# Fitting a minibinder to a MarR family regulator

How does a protein grip a surface where alanine and glycine offer little to hold, while long, charged arginines stand close by? That is the chemical problem posed by this site on a MarR family transcriptional regulator from Microbacteriaceae.

Target sequence: MPTDEVEEFAEQMAATLAAAGFPRMAARVMMALMTAESGRATAEELSRQLGASAAAISGATRYLQSMAIIRRLSIPGTRRHRYELPDHAWYDATSSQGQLYTHLIDLAERGLSAMRPDSKTAQRTAEMADYFRFMRERLPLLLEEWKATRG

Starting 90-residue minibinder: MKELSDEEFRELIKVLYEEDAGDSEEEFDEFYEDLFDFFREELRDIPSVTWDVVDDDGNRYRVRVSFDDDGNIIIKVTNLDTGEVYVYRR

A model of the two together, with the target as the first chain:
Amino acid sequence: MPTDEVEEFAEQMAATLAAAGFPRMAARVMMALMTAESGRATAEELSRQLGASAAAISGATRYLQSMAIIRRLSIPGTRRHRYELPDHAWYDATSSQGQLYTHLIDLAERGLSAMRPDSKTAQRTAEMADYFRFMRERLPLLLEEWKATRG
Amino acid sequence: MKELSDEEFRELIKVLYEEDAGDSEEEFDEFYEDLFDFFREELRDIPSVTWDVVDDDGNRYRVRVSFDDDGNIIIKVTNLDTGEVYVYRR
Repeated sequence: MPTDEVEEFAEQMAATLAAAGFPRMAARVMMALMTAESGRATAEELSRQLGASAAAISGATRYLQSMAIIRRLSIPGTRRHRYELPDHAWYDATSSQGQLYTHLIDLAERGLSAMRPDSKTAQRTAEMADYFRFMRERLPLLLEEWKATRG
Repeated sequence: MKELSDEEFRELIKVLYEEDAGDSEEEFDEFYEDLFDFFREELRDIPSVTWDVVDDDGNRYRVRVSFDDDGNIIIKVTNLDTGEVYVYRR
């Protein structure tokens, strides 16, 4: 039986993100919000759509909030919440990669202090750290260039 | 730093996840066990995950989930208003 092409896109994207190390349910939730017309859903709607427990949805949404990829919105007149994928969500995910680069650079620098300065190991480690510094400094600039094109 | 018993931690989770866990004790019991399954299955390869929560009384908490070298779940909860730290291992 053929499947909805949009649903297939969402599942394939989520599977690809999961293979790259992203938590699987978090990737599925992100894509469910991406493909929702409003960009929003309640936890109950996500649970029903994805066939996932309330705890899996809660854990996935809290992970995504911790990464600043989604936000939680109050529903007027209730204590329930709706989750939203903002129009610029992947911009924030790109910015959070700078923290990874900072951590990797710190580790590389500590490692270099334990290495003989003239070793191939030190040379490779220094070059890796230089690459990470370049990336950390340039990613925000690329994001700003992108945002300027949307203008 | 206070190590929490199983029951003390369960009550803390009930407060911190009340909006997520459903309205009945049966729904919470299922949610509680499923939450640890999510941690084990989804977060184990991430060094730690941290988020902030505010309870109904306005108390602010910071929750951190991580794993020890044996793969046990470590959950650290810091009351951001008092500085008190709670830890639970499972």

All structures and outcomes here are computed, and only experiments could confirm them. Each mutant is compared with the parent sequence, meaning the best design up to that point.

## The binder's helices and their neighbours

True or false: F31Y/D34E/F38L weakens predicted binding to the target.

Prediction: True, and by a large margin. In the parent's second helix, Phe31 rests on target Ala54, Ala55 and Ser58, Phe38 covers target Ala56, Gly59 and Ala60, and Asp34 grazes the surface. The mutant cannot be placed reliably, and no single swap can be blamed.

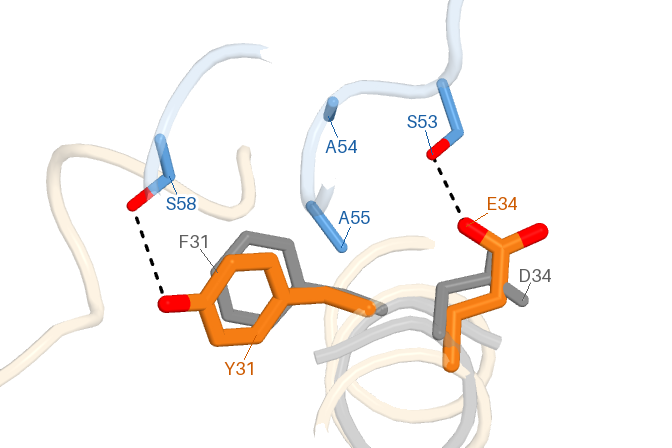
F31Y and D34E beside target Ser53, Ala54, Ala55 and Ser58, with old side chains gray, new ones orange and target residues blue. Each close-up shows one of several predicted models, with close polar atoms joined by dashes; the description keeps to bonds found in a majority of the models.

Is Y17S/D34T/V49I predicted to bind better than the parent sequence, worse, or the same?

Prediction: Worse. Binder Tyr17, in the first helix, originally lies against target Arg62, and binder Val49, in the first strand, against target Tyr63. Losing the ring at 17 may matter, but the mutant's position is uncertain and the swaps are not separated.

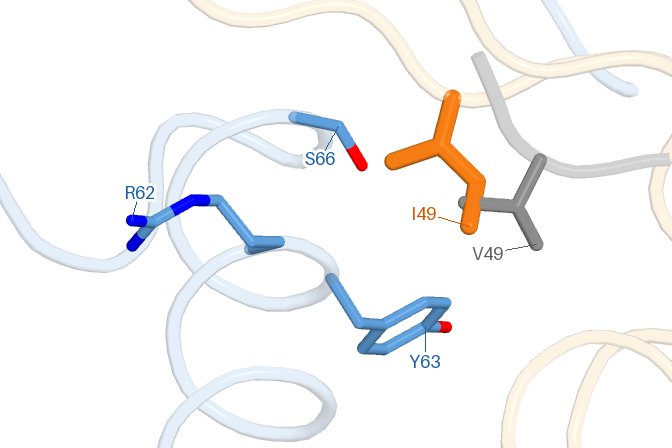
V49I near target Arg62, Tyr63 and Ser66.

Is the L35E mutant expected to be a stronger binder?

Prediction: No, it binds about as well. Binder Leu35 only brushes target Ala55, whereas glutamate hydrogen-bonds to target Ser58 and the Gly59 backbone. Among other changes, binder Asp20 lets go of target Ser58, and binder Tyr17 of target Arg62. Gains and losses may cancel, and the swap is not kept.

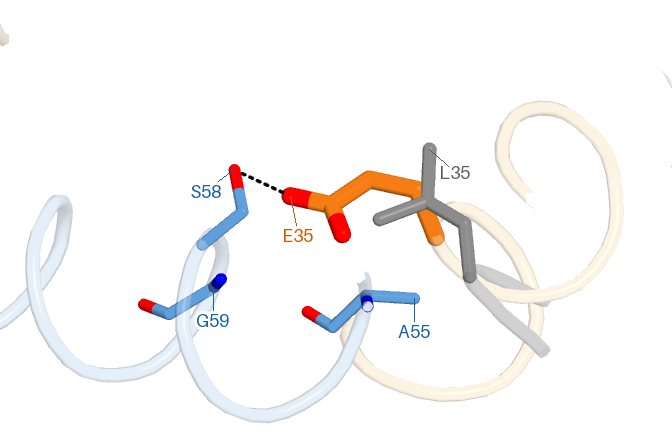
L35E with target Ala55, Ser58 and Gly59.

If we introduce L35V, should we expect the binder to improve?

Prediction: No, expect a steep decline. No dependable bound arrangement emerges, which leucine's faint contact with target Ala55 does not explain. Valine branches close to the backbone and suits helices less well than leucine or glutamate, so it may unsettle the binder's second helix.

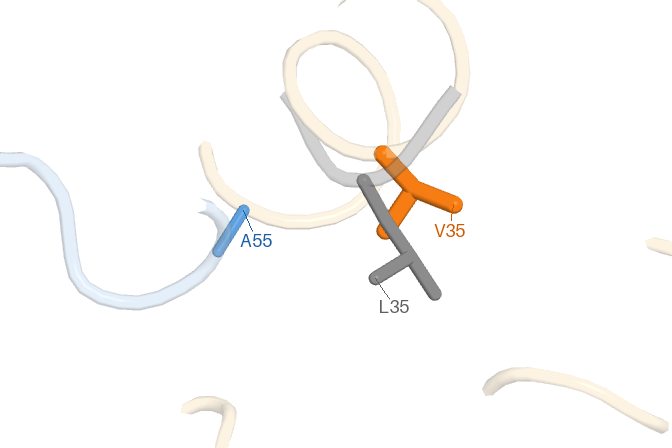
L35V next to target Ala55.

How would you classify the modelled effect of L16F/F31M/F38L: affinity-enhancing, affinity-reducing or neutral?

Prediction: Strongly affinity-reducing. Binder Leu16 hydrogen-bonds to target Arg62 through its backbone, which phenylalanine could in principle also do. Removing the rings at binder positions 31 and 38 therefore seems the likelier cause, although there is no trustworthy model of the complex to check.

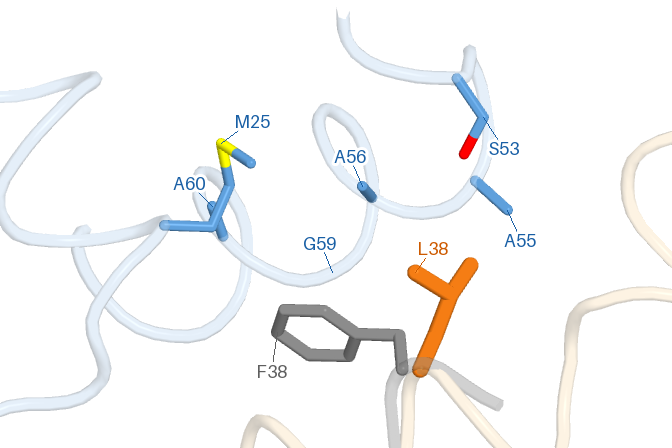
F38L, overlaid on the parent's pose, near target Met25, Ala56, Gly59 and Ala60.

## The loop after the second helix

Would the I46Y mutant be expected to bind more weakly than the parent sequence, or more strongly?

Prediction: More weakly, most likely. Binder Ile46 nestles against target Pro23 and Tyr63. Tyrosine instead hydrogen-bonds to the target backbone at Ala18, Gly21 and Phe22, while binder Glu42 loses its hold on target Arg24 and binder Asp45 pairs with that arginine. New hydrogen bonds must displace bonds to water, so they may not repay the lost packing.

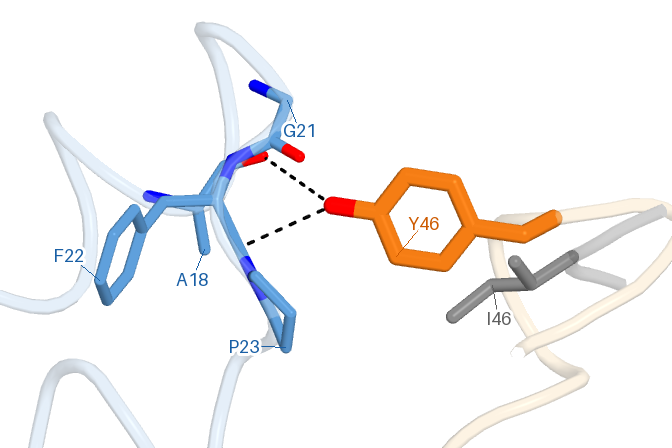
I46Y, with the old binder overlaid on the new pose, beside target Ala18, Gly21, Phe22 and Pro23.

## Facing the target helix from Ala54 to Arg62

True or false: Y17D/D20S/L35E makes the design a weaker binder in the computation.

Prediction: True, much weaker. Binder Asp20 normally forms a salt bridge with target Arg62 and a hydrogen bond with target Ser58. This mutant, whose placement is unresolved, lacks both that charge and the binder's Tyr17 ring. Since L35E alone is about neutral, suspicion falls on the other two swaps.

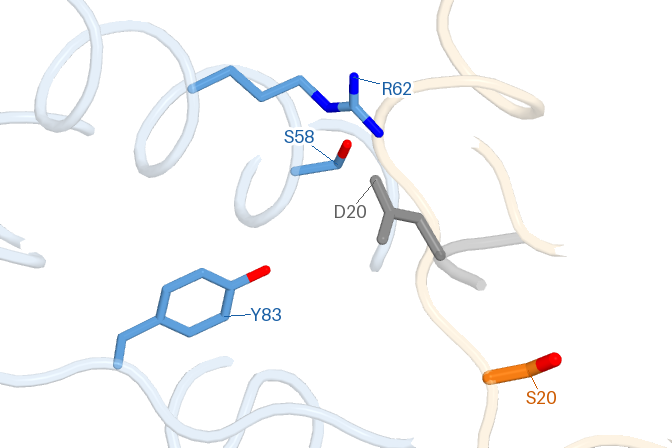
D20S, overlaid on the parent's pose, with target Ser58, Arg62 and Tyr83.

Can you tell whether L35F is better, worse or the same for predicted binding?

Prediction: Worse. Phenylalanine makes fuller contact with target Ala55 than leucine does, while binder Phe38 trades target Ala60 for Met25. These contacts do not clearly explain the decline, though the added bulk may nudge the neighbouring ring.

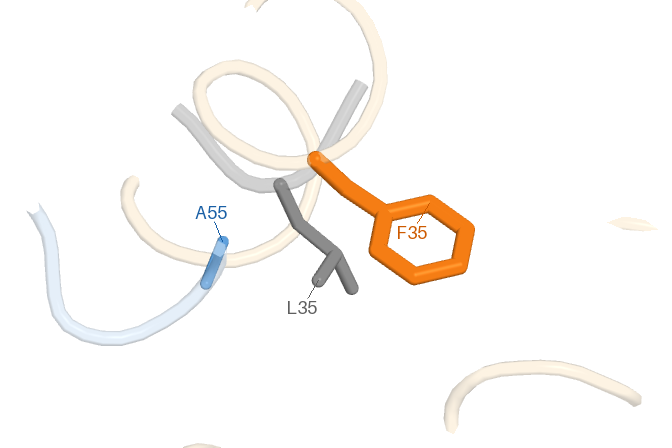
L35F beside target Ala55.

Is the F38G mutant modelled as a stronger binder?

Prediction: No, it is a far weaker one. Glycine removes the ring that covers target Ala56, Gly59 and Ala60, and no convincing complex remains. Such small target residues probably need a large partner to fill the space above them. Glycine may also loosen the binder's helix.

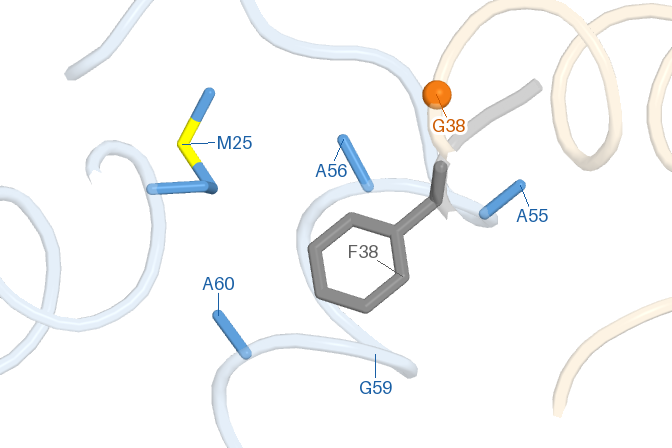
F38G opposite target Met25, Ala56, Gly59 and Ala60.

Should we expect an improvement if we introduce Y17F?

Prediction: Yes, improvement is expected. The ring still lies on target Arg62, now without its hydroxyl. Elsewhere, binder Glu19 gains a hydrogen bond to the backbone of target His81, and binder Leu43 meets target Tyr63. A wholly nonpolar ring may settle more easily here. Y17F joins the parent sequence.

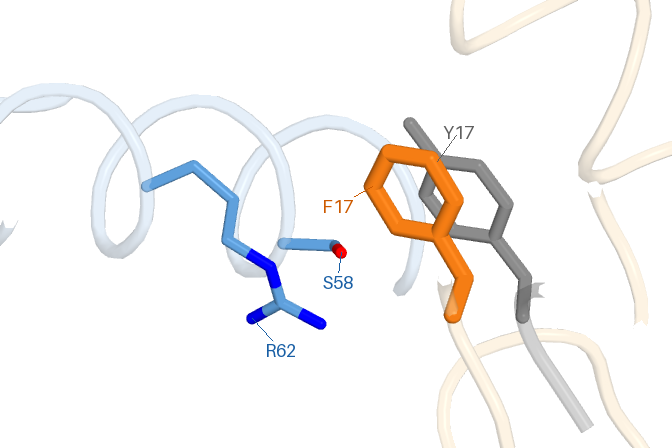
Y17F with target Ser58 and Arg62.

Would you class F17D/E19D/E42M as enhancing, reducing or neutral for computed affinity?

Prediction: Reducing, and severely so. In the parent, binder Glu19 reaches target Arg72 and His81, while binder Glu42 hydrogen-bonds to the backbone of target Arg24 and Met25. The swaps shorten the first acid, remove the second and replace the ring at 17. Any of these could explain why the mutant finds no clear seat.

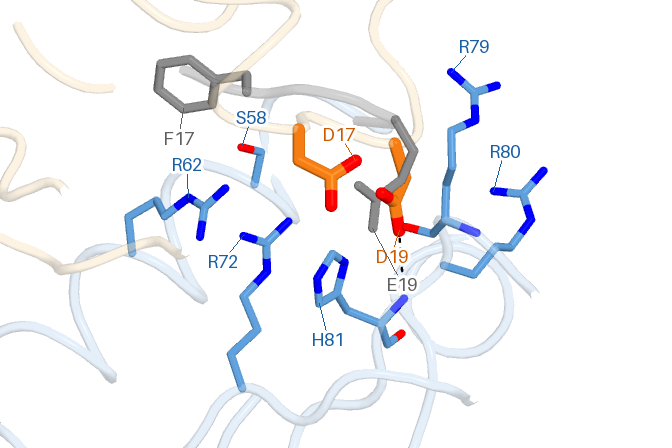
E19D and F17D among target Ser58, Arg62, Arg72 and His81.

## The first strand and the helices together

Would S5T/E18R/V53W make predicted binding weaker or stronger?

Prediction: Stronger, most likely. Binder Val53, in the first strand, has no lasting target contact, but tryptophan there lies across target Gly59, Arg62 and Tyr63 and hydrogen-bonds to the Gly59 backbone. Binder position 5 makes no steady contact either way, and E18R gives up a salt bridge to target Arg72. The binder shifts, and its Asp23 pairs with target Arg79.

Tryptophan, offering both a broad ring and a hydrogen-bond donor, is a plausible contributor, but this mutant does not isolate it. All three swaps enter the parent sequence.

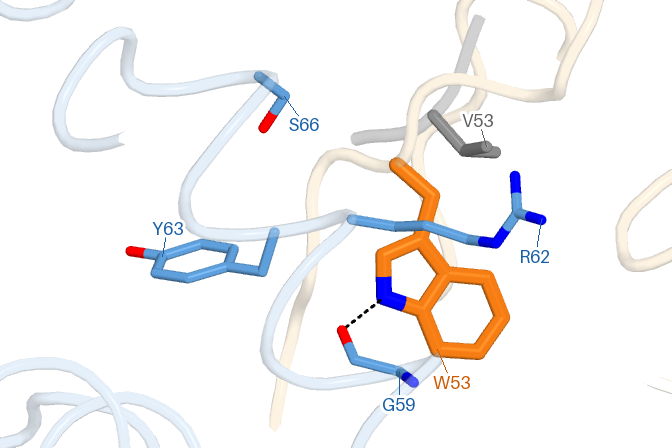
V53W, with the old binder overlaid on the new pose, near target Gly59, Arg62, Tyr63 and Ser66.

True or false: F31M/D34Q/R44Y lowers the expected affinity.

Prediction: True, it falls. Binder Met31 touches target Ala55 but misses Ala54 and Ser58, which phenylalanine also covers. Binder position 34 stays against target Ser53, and R44Y removes a positive charge near target Arg24. Any relief from repulsion seems to be outweighed, perhaps by thinner packing along the second helix.

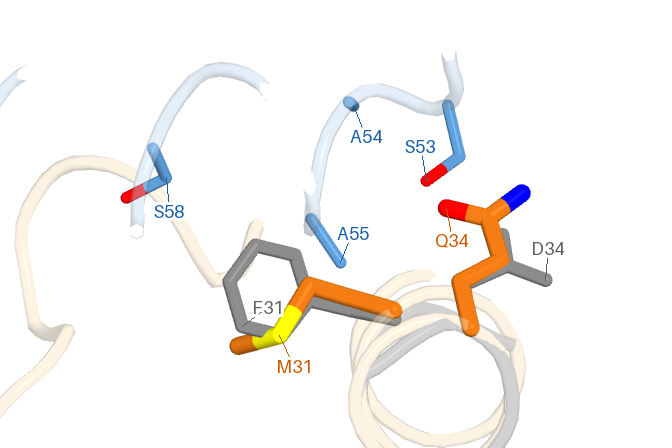
F31M and D34Q beside target Ser53, Ala54, Ala55 and Ser58.

Is predicted binding better, worse or the same with F17S?

Prediction: Far worse. Binder Phe17 now leans on target Ser58 and Arg62, whereas serine scarcely reaches the arginine. The binder moves, losing the salt bridge from its Asp45 to target Arg24 and the contacts of its Val49 and Trp51 with target Pro23. The ring apparently helps position distant parts of the interface.

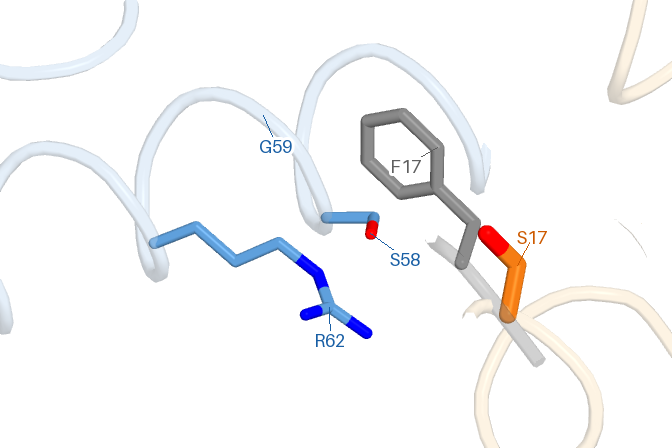
F17S facing target Ser58, Gly59 and Arg62.

Is the F17Y mutant computed to bind more strongly?

Prediction: No, much more weakly. Tyrosine keeps the contacts with target Ser58 and Arg62, yet the binder shifts. Despite some new packing, binder Leu35, Phe38 and Asp45 part from target Ala55, Met25 and Arg24, respectively. The local contacts do not explain this, but the hydroxyl is disfavoured in both backgrounds tested, perhaps because it is awkward to bury.

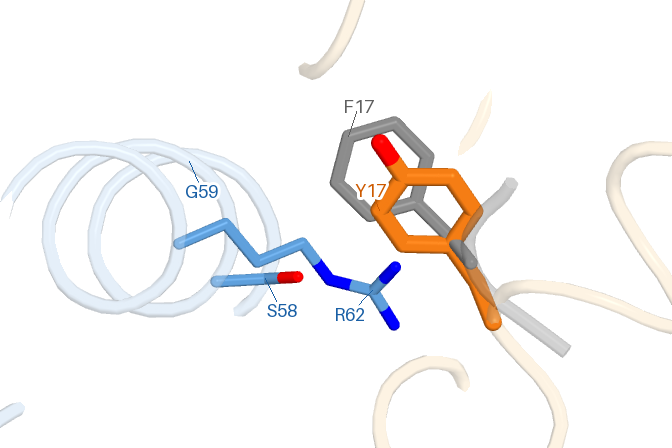
F17Y alongside target Ser58, Gly59 and Arg62.

## Around target Arg24 and Arg62

If we introduce L35N/E42D/D52A, should the binder improve?

Prediction: No, expect a large decline. Binder Leu35 sits on target Ala55 in the parent, binder Glu42 reaches the target's Arg24 and Met25 backbone, and binder Asp52 bonds to target Ser66 through its own backbone. The mutant's docking is too uncertain to read. Asparagine and aspartate are both poor helix formers, so the second helix may suffer.

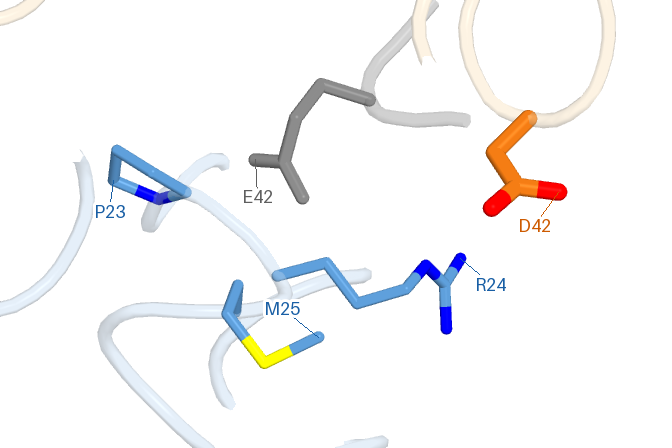
E42D, overlaid on the parent's pose, near target Pro23, Arg24 and Met25.

Which modelled class fits F17D/D20Q/L35K: affinity-enhancing, affinity-reducing or neutral?

Prediction: Sharply affinity-reducing. The binder loses both the Phe17 ring and the Asp20 charge that meet target Arg62, and gains a lysine near an arginine-rich site. No reliable binding geometry results. An acid at 17 apparently cannot make up for these changes, though their separate costs are unknown.

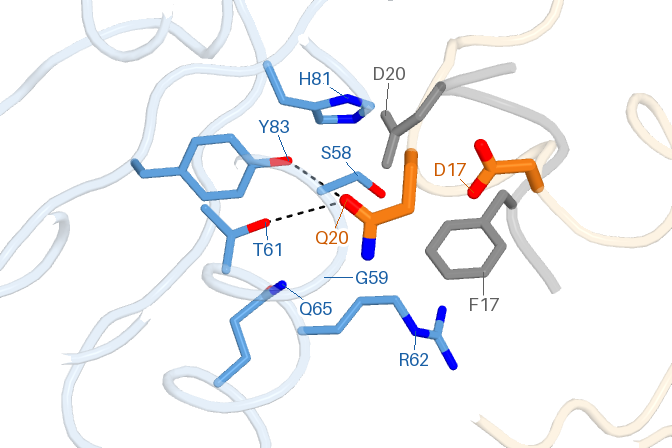
D20Q and F17D with target Ser58, Gly59, Arg62 and His81.

Would you expect F17Y/E42D/W53V to bind more weakly or more strongly than the parent sequence?

Prediction: Far more weakly, most likely. Binder Asp42 keeps the hydrogen bonds to the backbone of target Arg24 and Met25 but no longer packs against Arg24. Binder Val53 merely skims target Arg62, giving up tryptophan's contacts with target Gly59 and Tyr63, and the binder changes position. Because F17Y alone is already very costly, this mutant cannot tell us what the other swaps contribute.

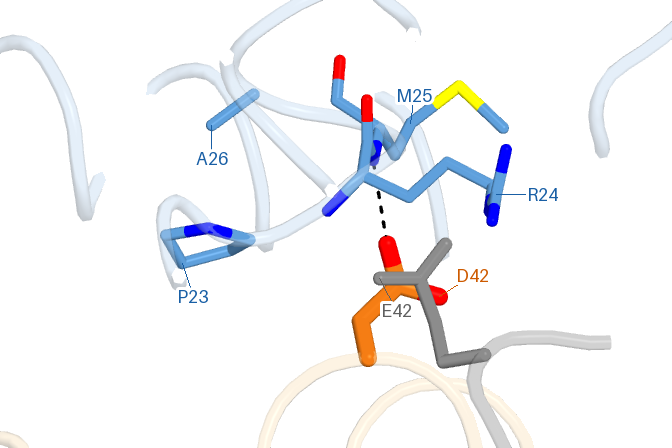
E42D beside target Pro23, Arg24, Met25 and Ala26.

## The whole interface

The best design overall carries S5T/Y17F/E18R/V53W. It is predicted to bind far better than the start, and its interface is modelled with confidence.

Final sequence: MKELTDEEFRELIKVLFREDAGDSEEEFDEFYEDLFDFFREELRDIPSVTWDWVDDDGNRYRVRVSFDDDGNIIIKVTNLDTGEVYVYRR

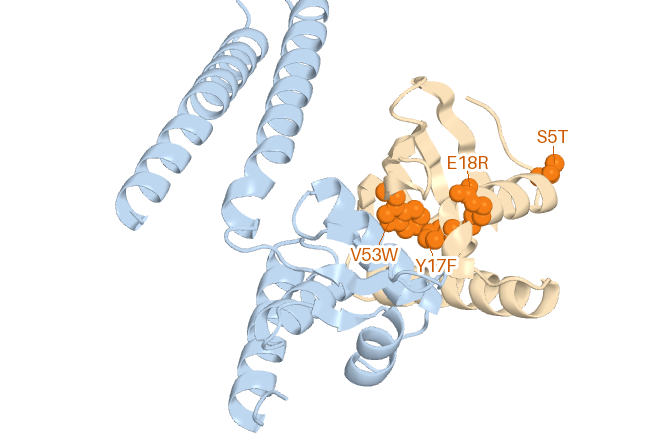
The final complex, with the target pale blue, the binder pale orange and the side chains changed by S5T/Y17F/E18R/V53W as orange spheres.

The predictions favor aromatic rings laid along the target helix from Ala54 to Tyr63. Single swaps support phenylalanine at binder position 17 over tyrosine or serine, and at 38 over glycine. Binder Phe31 and Trp53 fit the same pattern, although their evidence comes from combined swaps.

Around these rings, the favored design places acids: binder Glu19 by target Arg72, binder Asp20 by target Arg62 and Ser58, and binder Glu42 at the backbone of target Arg24 and Met25. None is tested alone, but every mutant that changes one is predicted to fare far worse.

The predictions also favor keeping binder Ile46 over tyrosine, and leucine at 35, where glutamate is tolerated but valine and phenylalanine are costly. They argue against shrinking the central rings, adding a hydroxyl at 17, or accepting a new contact without checking what the rest of the interface gives up for it.